The target is the very short patch repair endonuclease from Alphaproteobacteria.

Target sequence: MVDRFSKEVRSKIMASITSKNTRPELAIRKGLHRMGFRYSLHSGRFRGHPDLLLPKYKAAIFIHGCYWHGHGCTETKPASSNKEYWGHKINRNRERDKNNQEAILAAGWRFLVIWECSIRRKGKIVLDEVIMQVAMWLKDNSISAEIYINQSSLIIAPLDLSQSQ

Starting minibinder sequence: DEDDYYYELGKQAYNVLEKLENDDETSPKWKKLAKQLLKAMKKYSPKQFISFILYGDDDDFDFLLKNN

Here is the predicted structure of the unmutated complex.
Amino acid sequence: MVDRFSKEVRSKIMASITSKNTRPELAIRKGLHRMGFRYSLHSGRFRGHPDLLLPKYKAAIFIHGCYWHGHGCTETKPASSNKEYWGHKINRNRERDKNNQEAILAAGWRFLVIWECSIRRKGKIVLDEVIMQVAMWLKDNSISAEIYINQSSLIIAPLDLSQSQ
Amino acid sequence: DEDDYYYELGKQAYNVLEKLENDDETSPKWKKLAKQLLKAMKKYSPKQFISFILYGDDDDFDFLLKNN
Repeated sequence: MVDRFSKEVRSKIMASITSKNTRPELAIRKGLHRMGFRYSLHSGRFRGHPDLLLPKYKAAIFIHGCYWHGHGCTETKPASSNKEYWGHKINRNRERDKNNQEAILAAGWRFLVIWECSIRRKGKIVLDEVIMQVAMWLKDNSISAEIYINQSSLIIAPLDLSQSQ
Repeated sequence: DEDDYYYELGKQAYNVLEKLENDDETSPKWKKLAKQLLKAMKKYSPKQFISFILYGDDDDFDFLLKNN
């Protein structure tokens, strides 16, 4: 179990880095709320602790760091040291993500993965486009999907779970 | 720029940790934790270190403190 003092130091770092720059997940939450969507941050319903839960839409939204979750874009370059640890860590994260997504589907819900690359374009943050795509995905009752950048274009695509089973 | 973003977040984390380490009112346990994290910042890139902070679970943070 992590020491309470360790959690407090981590929280102090978190507070510092959020006070100067708005985090993408907060901006997305505020945009959706402004559009009339209501969400829960209550993570106890699903093991993966989705960033947003929208029970009205039976939808769970994850915001994934591309490096940490092994997206395969430019953000997933290998570590220069501790390569064995990072290789195993990223693989474990990917396996956990798949298991969490399967559990959401088994509960009759759908999920959306918003990759960090879609919300941090080189030299500019383009959150309004992402927020609009999320809103459309919610209202259209679309199947589980992911949002990412490919060659400067914002992509929303169905997530193929046949490989995960 | 994504690399610039993580670099700036790393600088902010460094400043907090350095202040904690140097503040006379910081408990010895907090000073030790700040020193461990500052050492970890020398081992990991800003993107790696900040990813531990943003996305890591309790076991990930414990690993970070052990300065592997």

Nothing here has been measured: every structure and every effect on binding is a computed prediction.

## Trial 1: Glu2 and Ile50

Methionine in place of both Glu2 and Ile50 of the binder is predicted to improve binding. Glu2, in helix 1, holds a negative charge near the target's Glu75 and Glu116. The neutral Met2 instead rests against both and against target Arg120, while Met50, in helix 3, only grazes target Ile13 and Ile17. Relief of repulsion is the likely explanation, though neither mutation is tested alone. This variant becomes the incumbent, the design on which further mutations are made.

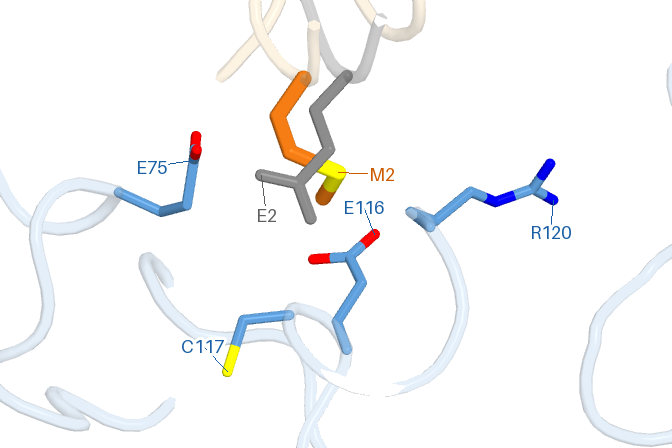
Methionine (orange) in place of binder Glu2 (gray), with target Glu75, Glu116, Cys117 and Arg120 in blue. The close-ups each come from a single predicted structure, whose polar contacts are dashed; the text goes by what most predictions agree on, which may be fewer bonds.

## Trial 2: Leu17 and Leu33

With tyrosine in place of Leu17 and valine in place of Leu33, the modelled interface improves greatly. Tyr17, in helix 1, gives up leucine's contact with target Ile13, and the smaller Val33, in helix 2, still meets target Phe5 and Val9. These contacts do not explain so large a gain, although binder Leu37 now reaches target Val9, perhaps reflecting a closer fit. Both mutations are carried forward.

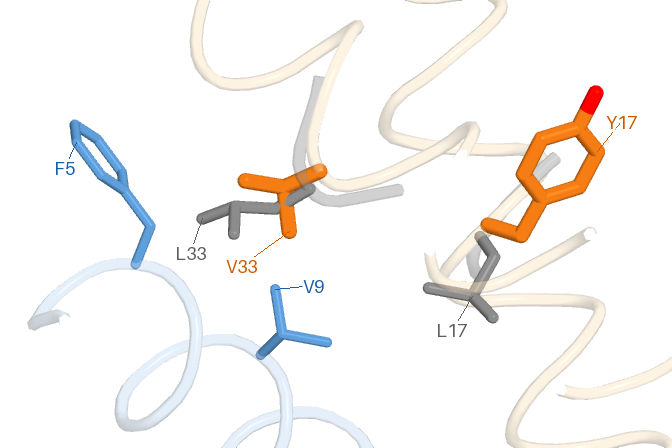
Valine in place of Leu33 and tyrosine in place of Leu17, with target Phe5 and Val9 and the old binder superimposed on the new pose.

## Trial 3: Leu9, Tyr44 and Phe63

Glutamine in place of Leu9, asparagine in place of Tyr44 and valine in place of Phe63 are predicted to impair binding severely. From a binder loop, Tyr44 hydrogen-bonds to target Asn82 and Trp86; the shorter asparagine merely brushes target Ala79 and Ser80. Gln9 sets a polar group against the target's hydrophobic Ile17, while Val63 keeps phenylalanine's partners. Positions 44 and 9 are plausible culprits, and the incumbent stays.

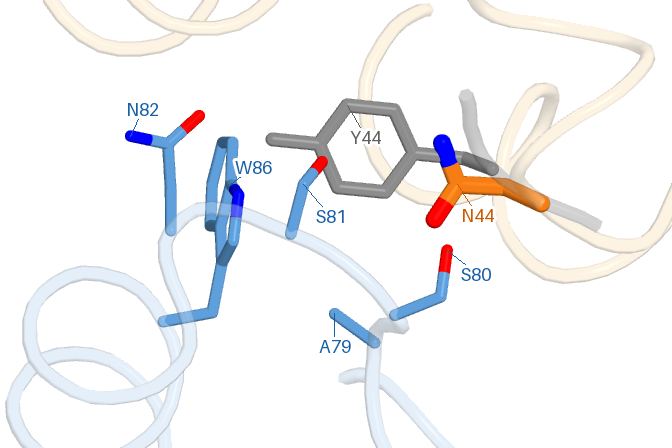
Asparagine in place of Tyr44, with target Ala79, Ser80, Ser81, Asn82 and Trp86.

## Trial 4: Tyr55 and Asp59

Given valine in place of Tyr55 and glutamate in place of Asp59, the modelled interface deteriorates sharply. Position 55, in helix 3, still touches target Trp68, and position 59, in helix 4, still touches target Val2, so their contacts offer little explanation. Valine may cover a tryptophan less well than an aromatic ring does. Neither mutation is kept.

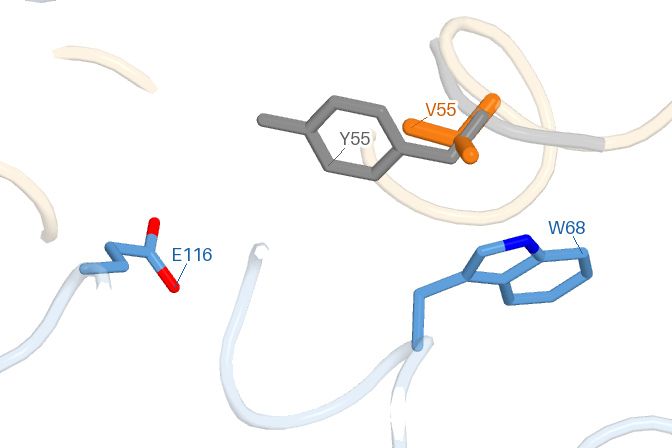
Valine in place of Tyr55, with target Trp68 and Glu116.

## Trial 5: Leu9 and Asp59

Alanine in place of Leu9, with proline in place of Asp59, is predicted to be very harmful. The variant cannot be placed reliably on the target, so only the old contacts offer clues. Alanine may be too short to reach target Ile17 and Asn21 as leucine does, and proline, lacking a backbone amide hydrogen, could disturb helix 4 near target Val2.

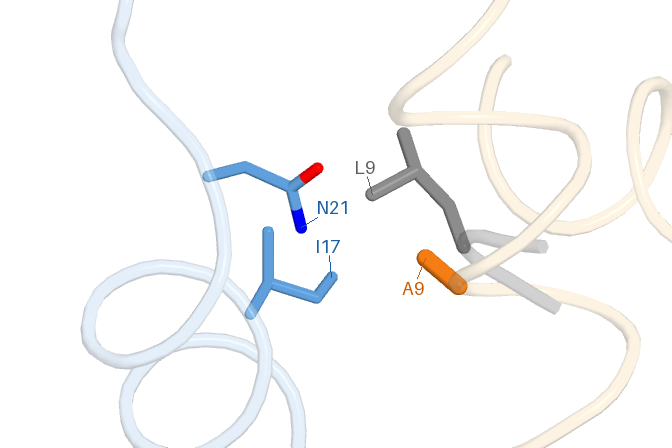
Alanine in place of Leu9, superimposed on the incumbent's pose, with target Ile17 and Asn21.

## Trial 6: Gln48, Asp60 and Phe61

Tyrosine in place of Gln48, valine in place of Asp60 and tryptophan in place of Phe61 are predicted to impair binding greatly. No dependable binding mode emerges. In the incumbent, Gln48 hydrogen-bonds to the target loop at Pro78 and Ser80, Asp60 forms a salt bridge with target Lys89, and Phe61 lies against target Ser6, Val9 and Arg10. Valine cannot make that bridge, and the larger rings may not fit.

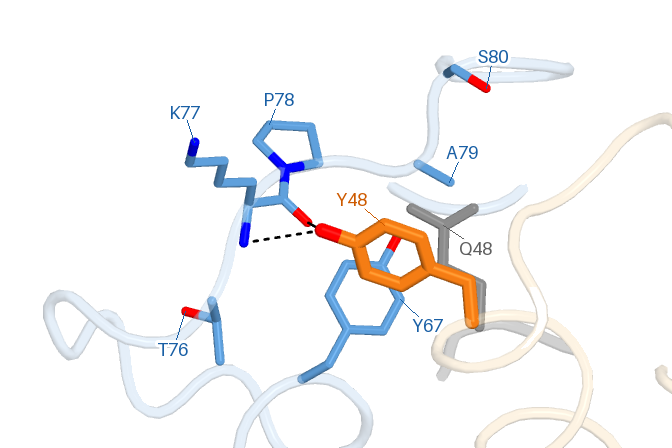
Tyrosine in place of Gln48, with target Tyr67 and the stretch from Thr76 to Ser80.

## Trial 7: Phe52 and Asn67

With tryptophan in place of Phe52 and glutamine in place of Asn67, the modelled interface deteriorates markedly. In helix 3, Trp52 keeps target Trp68 and Trp86 but trades Tyr67 for Tyr85. In helix 4, Gln67 loses a backbone hydrogen bond to target Asn82. Either extra bulk among the target's rings or that missing bond could be responsible.

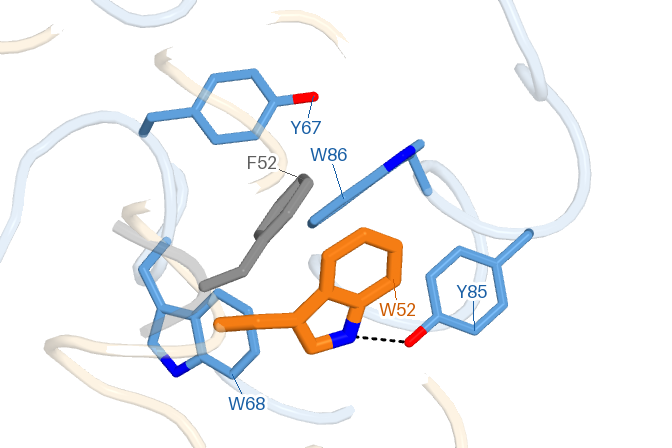
Tryptophan in place of Phe52, with target Tyr67, Trp68, Tyr85 and Trp86.

## Trial 8: Met2, Gln12 and Trp30

Proline in place of Met2, isoleucine in place of Gln12 and glutamate in place of Trp30 are together predicted to be harmless, but no advance. Pro2 gives up methionine's packing, and Ile12 loses a hydrogen bond to target Ser16. Glu30, in helix 2, gains a salt bridge to target Lys12 while sitting near the like-charged target Glu8. Gains and losses may cancel, and the incumbent is retained.

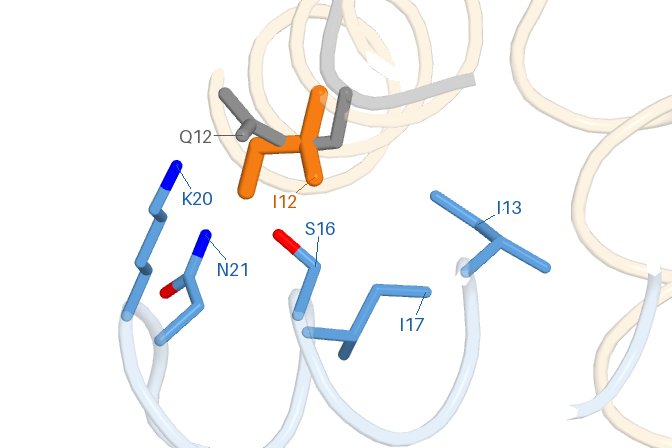
Isoleucine in place of Gln12, with target Ile13, Ser16, Ile17, Lys20 and Asn21.

## Trial 9: Leu37 and Phe63

Serine in place of both Leu37 and Phe63 is predicted to be highly harmful, leaving the binder's position uncertain. In the incumbent, Leu37 of helix 2 covers target Val9 and Ile13, and Phe63 of helix 4 meets target Asn82, Tyr85 and Trp86. A small polar side chain is probably a poor substitute on these largely hydrophobic surfaces.

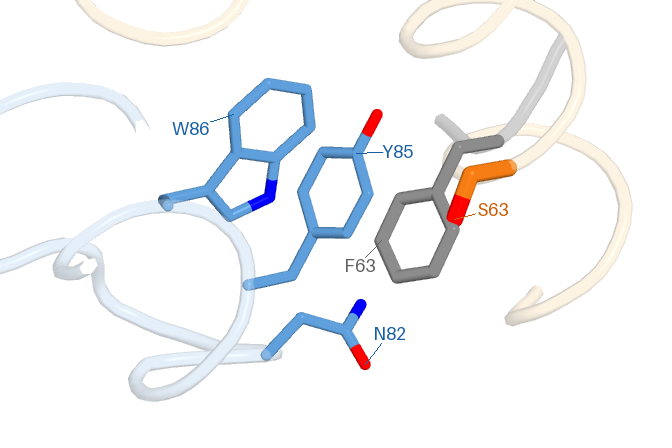
Serine in place of Phe63, superimposed on the incumbent's pose, with target Asn82, Tyr85 and Trp86.

## Trial 10: Gln12, Trp30 and Tyr44

Arginine in place of Gln12, glutamate in place of Trp30 and phenylalanine in place of Tyr44 are predicted to impair binding substantially. The binder shifts: Arg12 bonds to the backbone of target Ile17 instead of to Ser16, and Glu30 touches only target Phe5. Lacking a hydroxyl, Phe44 loses the hydrogen bonds to target Asn82 and Trp86. Since Glu30 is tolerated in trial 8, suspicion falls more on the other two.

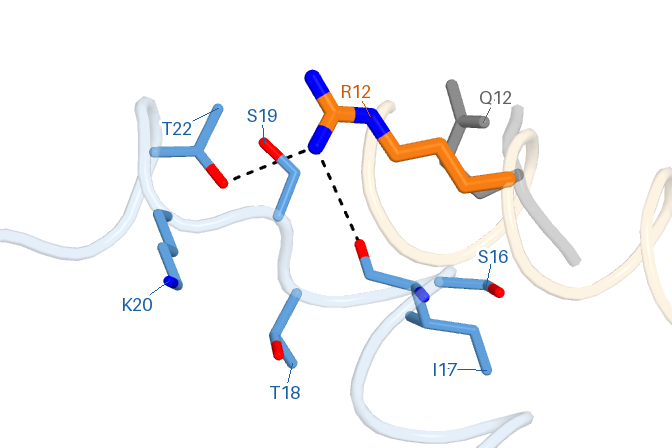
Arginine in place of Gln12, with target Ser16 through Lys20 and Thr22.

## Trial 11: Leu20, Trp30 and Phe52

Isoleucine in place of Leu20, glutamate in place of Trp30 and alanine in place of Phe52 are predicted to be helpful. Position 20 remains marginal to the interface. Glu30 exchanges tryptophan's packing against target Phe5, Glu8 and Val9 for a salt bridge with target Lys12. Ala52 keeps only target Trp68, while binder Gln48 gains a hydrogen bond to target Tyr67, possibly using the vacated space. The credit cannot be divided, and all three mutations enter the incumbent.

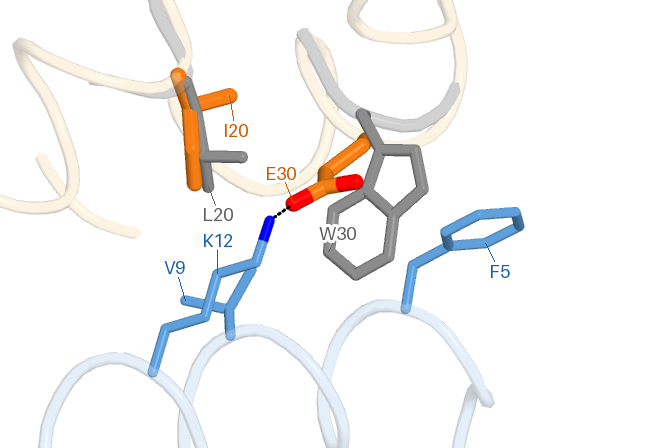
Glutamate in place of Trp30 and isoleucine in place of Leu20, with target Phe5, Val9 and Lys12 and the old binder superimposed on the new pose.

## Trial 12: Asp1, Leu9 and Tyr44

With proline in place of Asp1 and glutamine in place of both Leu9 and Tyr44, the modelled interface deteriorates greatly. Position 1 hardly engages the target either way, and Gln9 keeps target Ile17 while adding a hydrogen bond to Asn21. The clearest loss is at position 44, where tyrosine sits against target Asn82, Tyr85 and Trp86 but glutamine makes only glancing contact, perhaps for want of a broad ring.

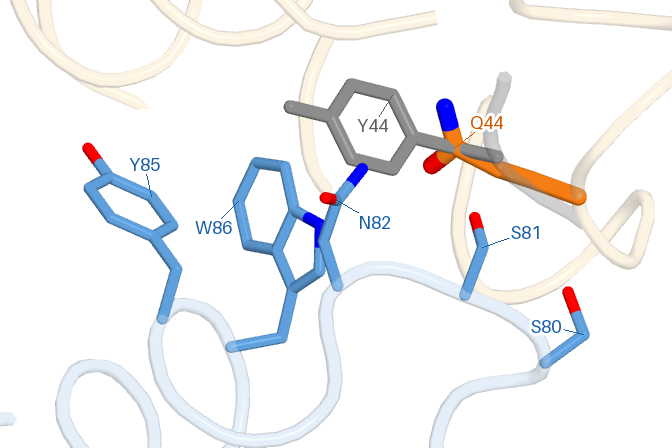
Glutamine in place of Tyr44, with target Ser80, Ser81, Asn82, Tyr85 and Trp86.

## Trial 13: Glu30 and Gln48

Serine in place of Glu30 and aspartate in place of Gln48 are predicted to impair binding. Ser30 swaps the salt bridge with target Lys12 for a hydrogen bond to target Glu8. Asp48, in helix 3, still bonds to target Tyr67 and Ser81 but no longer reaches Ala79. The lost charge pair and the shorter, charged side chain at 48 may both contribute.

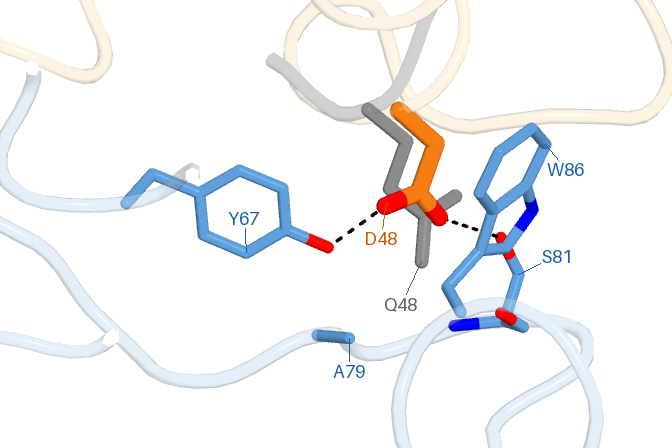
Aspartate in place of Gln48, with target Tyr67, Ala79, Ser81 and Trp86.

## Trial 14: Gln12, Ile53 and Asp59

Phenylalanine in place of Gln12, with leucine in place of both Ile53 and Asp59, is predicted to be very harmful. No trustworthy model of the complex results. Phenylalanine cannot reproduce glutamine's hydrogen bond to target Ser16, leucine's different branching may suit target Ile13 and Met14 less well than Ile53 does, and position 59 loses its charge beside target Val2. Which matters most is unresolved.

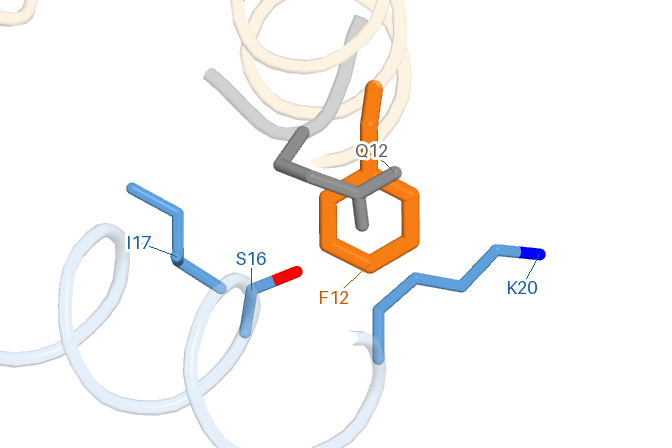
Phenylalanine in place of Gln12, superimposed on the incumbent's pose, with target Ser16, Ile17 and Lys20.

## Trial 15: Gln48 and Ser51

Given aspartate in place of Gln48 and tyrosine in place of Ser51, the modelled interface deteriorates. Tyr51 keeps serine's contact with target Trp68, adds Gly65 and Tyr67, and hydrogen-bonds to target Glu116. Asp48, a helical turn away, bonds to target Ser80 but loses Tyr67 and Trp86. Its recurrence from trial 13 suggests that aspartate fits poorly here, though tyrosine's own effect is unknown.

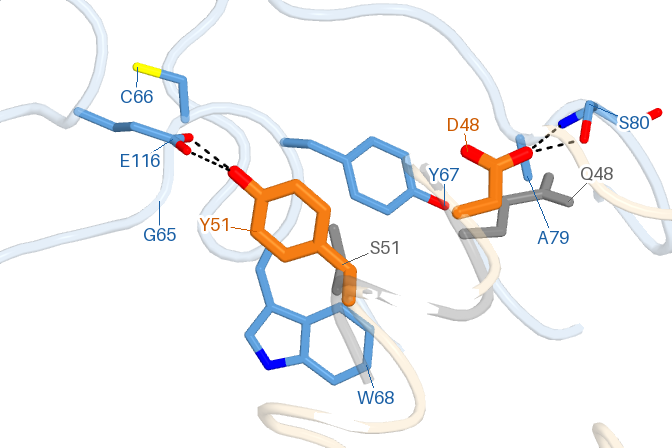
Aspartate in place of Gln48 and tyrosine in place of Ser51, with target Gly65, Tyr67, Trp68, Ala79, Ser80 and Glu116.

## Trial 16: Tyr6, Ala13 and Tyr44

Alanine in place of Tyr6, valine in place of Ala13 and leucine in place of Tyr44 are predicted to impair binding severely. In helix 1, Ala6 loses tyrosine's packing and hydrogen bond with target Glu116, and Val13, despite being larger, loses target Ile13. Leu44 retains only target Trp86. The binder moves, plausibly because separate anchors weaken at once.

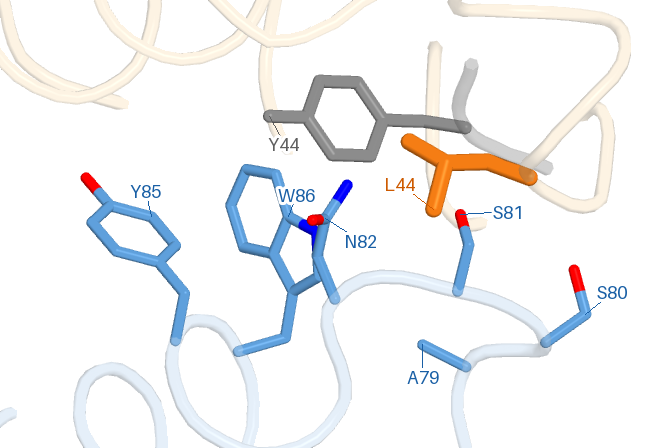
Leucine in place of Tyr44, with target Ala79 through Asn82, Tyr85 and Trp86.

## Trial 17: Met2 and Tyr44

Leucine in place of Met2 and phenylalanine in place of Tyr44 are predicted to be strongly harmful. Leu2 adds target Cys66 and Cys117 and a backbone hydrogen bond with target Glu75, while Phe44 loses target Tyr85. The binder also shifts, parting its Gln12 from target Ser16 and its Ala13 from target Ile13. New contacts at the tip of helix 1 seem not to repay losses elsewhere.

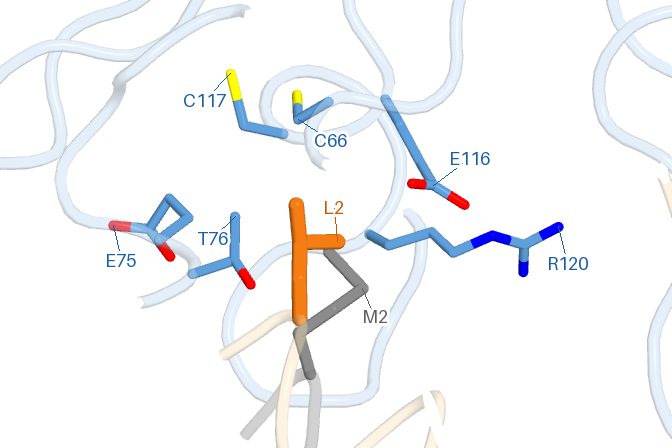
Leucine in place of Met2, with target Cys66, Glu75, Thr76, Glu116, Cys117 and Arg120.

## Trial 18: Gln48 and Asp62

With proline in place of Gln48 and glutamate in place of Asp62, the modelled interface deteriorates. Pro48 still touches target Tyr67 and Ala79, but it cannot make glutamine's hydrogen bonds and may strain helix 3. In helix 4, the longer Glu62 keeps target Val2 but loses the bond to target Ser6. Lost polar contacts are a likely cause.

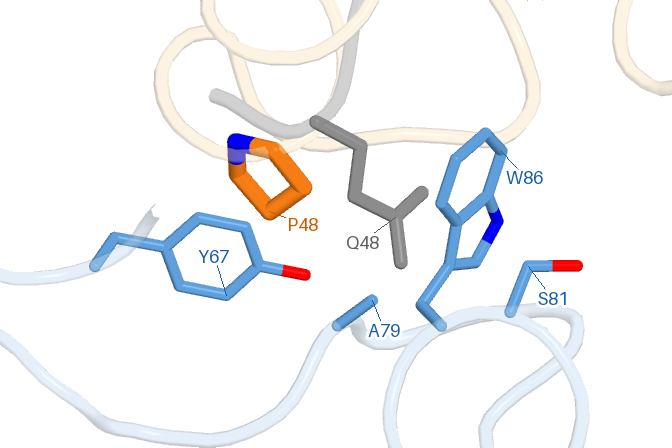
Proline in place of Gln48, with target Tyr67, Ala79, Ser81 and Trp86.

## Trial 19: Lys43 and Asp58

Threonine in place of Lys43 and glutamate in place of Asp58 are predicted to impair binding. At the end of helix 2, Thr43 loses a backbone hydrogen bond to target Asn82. In helix 4, Glu58 forms its salt bridge with target Lys7 rather than Arg10, so the same charge on a longer side chain finds a different partner. Either change could be costly, and the incumbent stands.

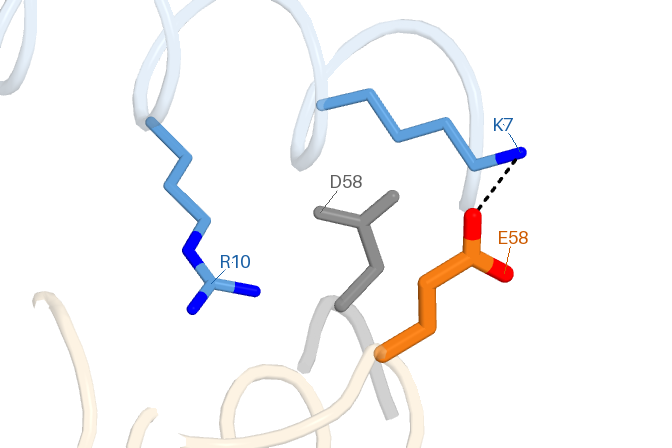
Glutamate in place of Asp58, with target Lys7 and Arg10 and the old binder superimposed on the new pose.

## The resulting design

The best design overall is the incumbent from trial 11, predicted to bind far better than the start. It carries Met2, Tyr17, Ile20, Glu30, Val33, Met50 and Ala52.

Final sequence: DMDDYYYELGKQAYNVYEKIENDDETSPKEKKVAKQLLKAMKKYSPKQFMSAILYGDDDDFDFLLKNN

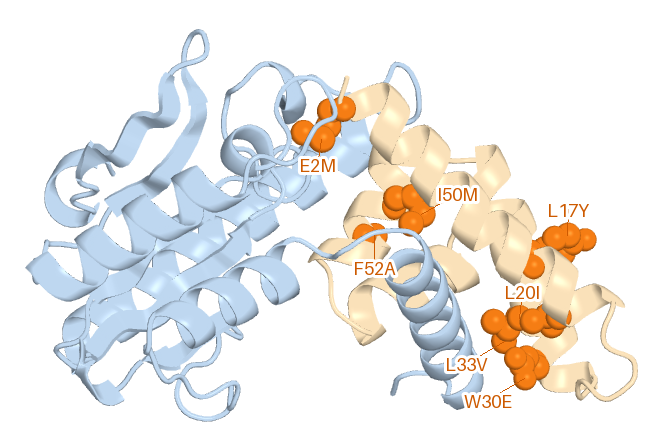
The whole final complex, with the target in pale blue, the binder in pale orange and side chains that differ from the start as orange spheres.

## What the predictions favor

Because mutations always come in groups, each preference is an inference. Along the target helix running from Phe5 to Lys20, the predictions favor hydrophobic binder side chains: Leu9, Val33, Leu37, Ile53 and Phe61. Polar partners flank them, with Gln12 bonding to target Ser16, Glu30 pairing with target Lys12 and Asp58 with target Arg10. Near the target's acidic Glu75 and Glu116, they favor a neutral methionine at binder position 2 and hydrogen-bonding tyrosines at 6 and 55.

Around the target's aromatic Tyr67, Trp68, Tyr85 and Trp86, the most often repeated preferences are for binder Tyr44 and Gln48. Every variant replacing either fares worse, even with phenylalanine at 44. The favored binder also has a small residue at 52, an aromatic ring at 63 and an acid at 60 to meet target Lys89.

The predictions argue against an acid at binder position 2, small or polar substitutes for Leu9, Leu37 and Phe63, extra bulk at 52, proline at 48 and replacing Asp59. They also give little reward for added contacts when established ones are lost in exchange.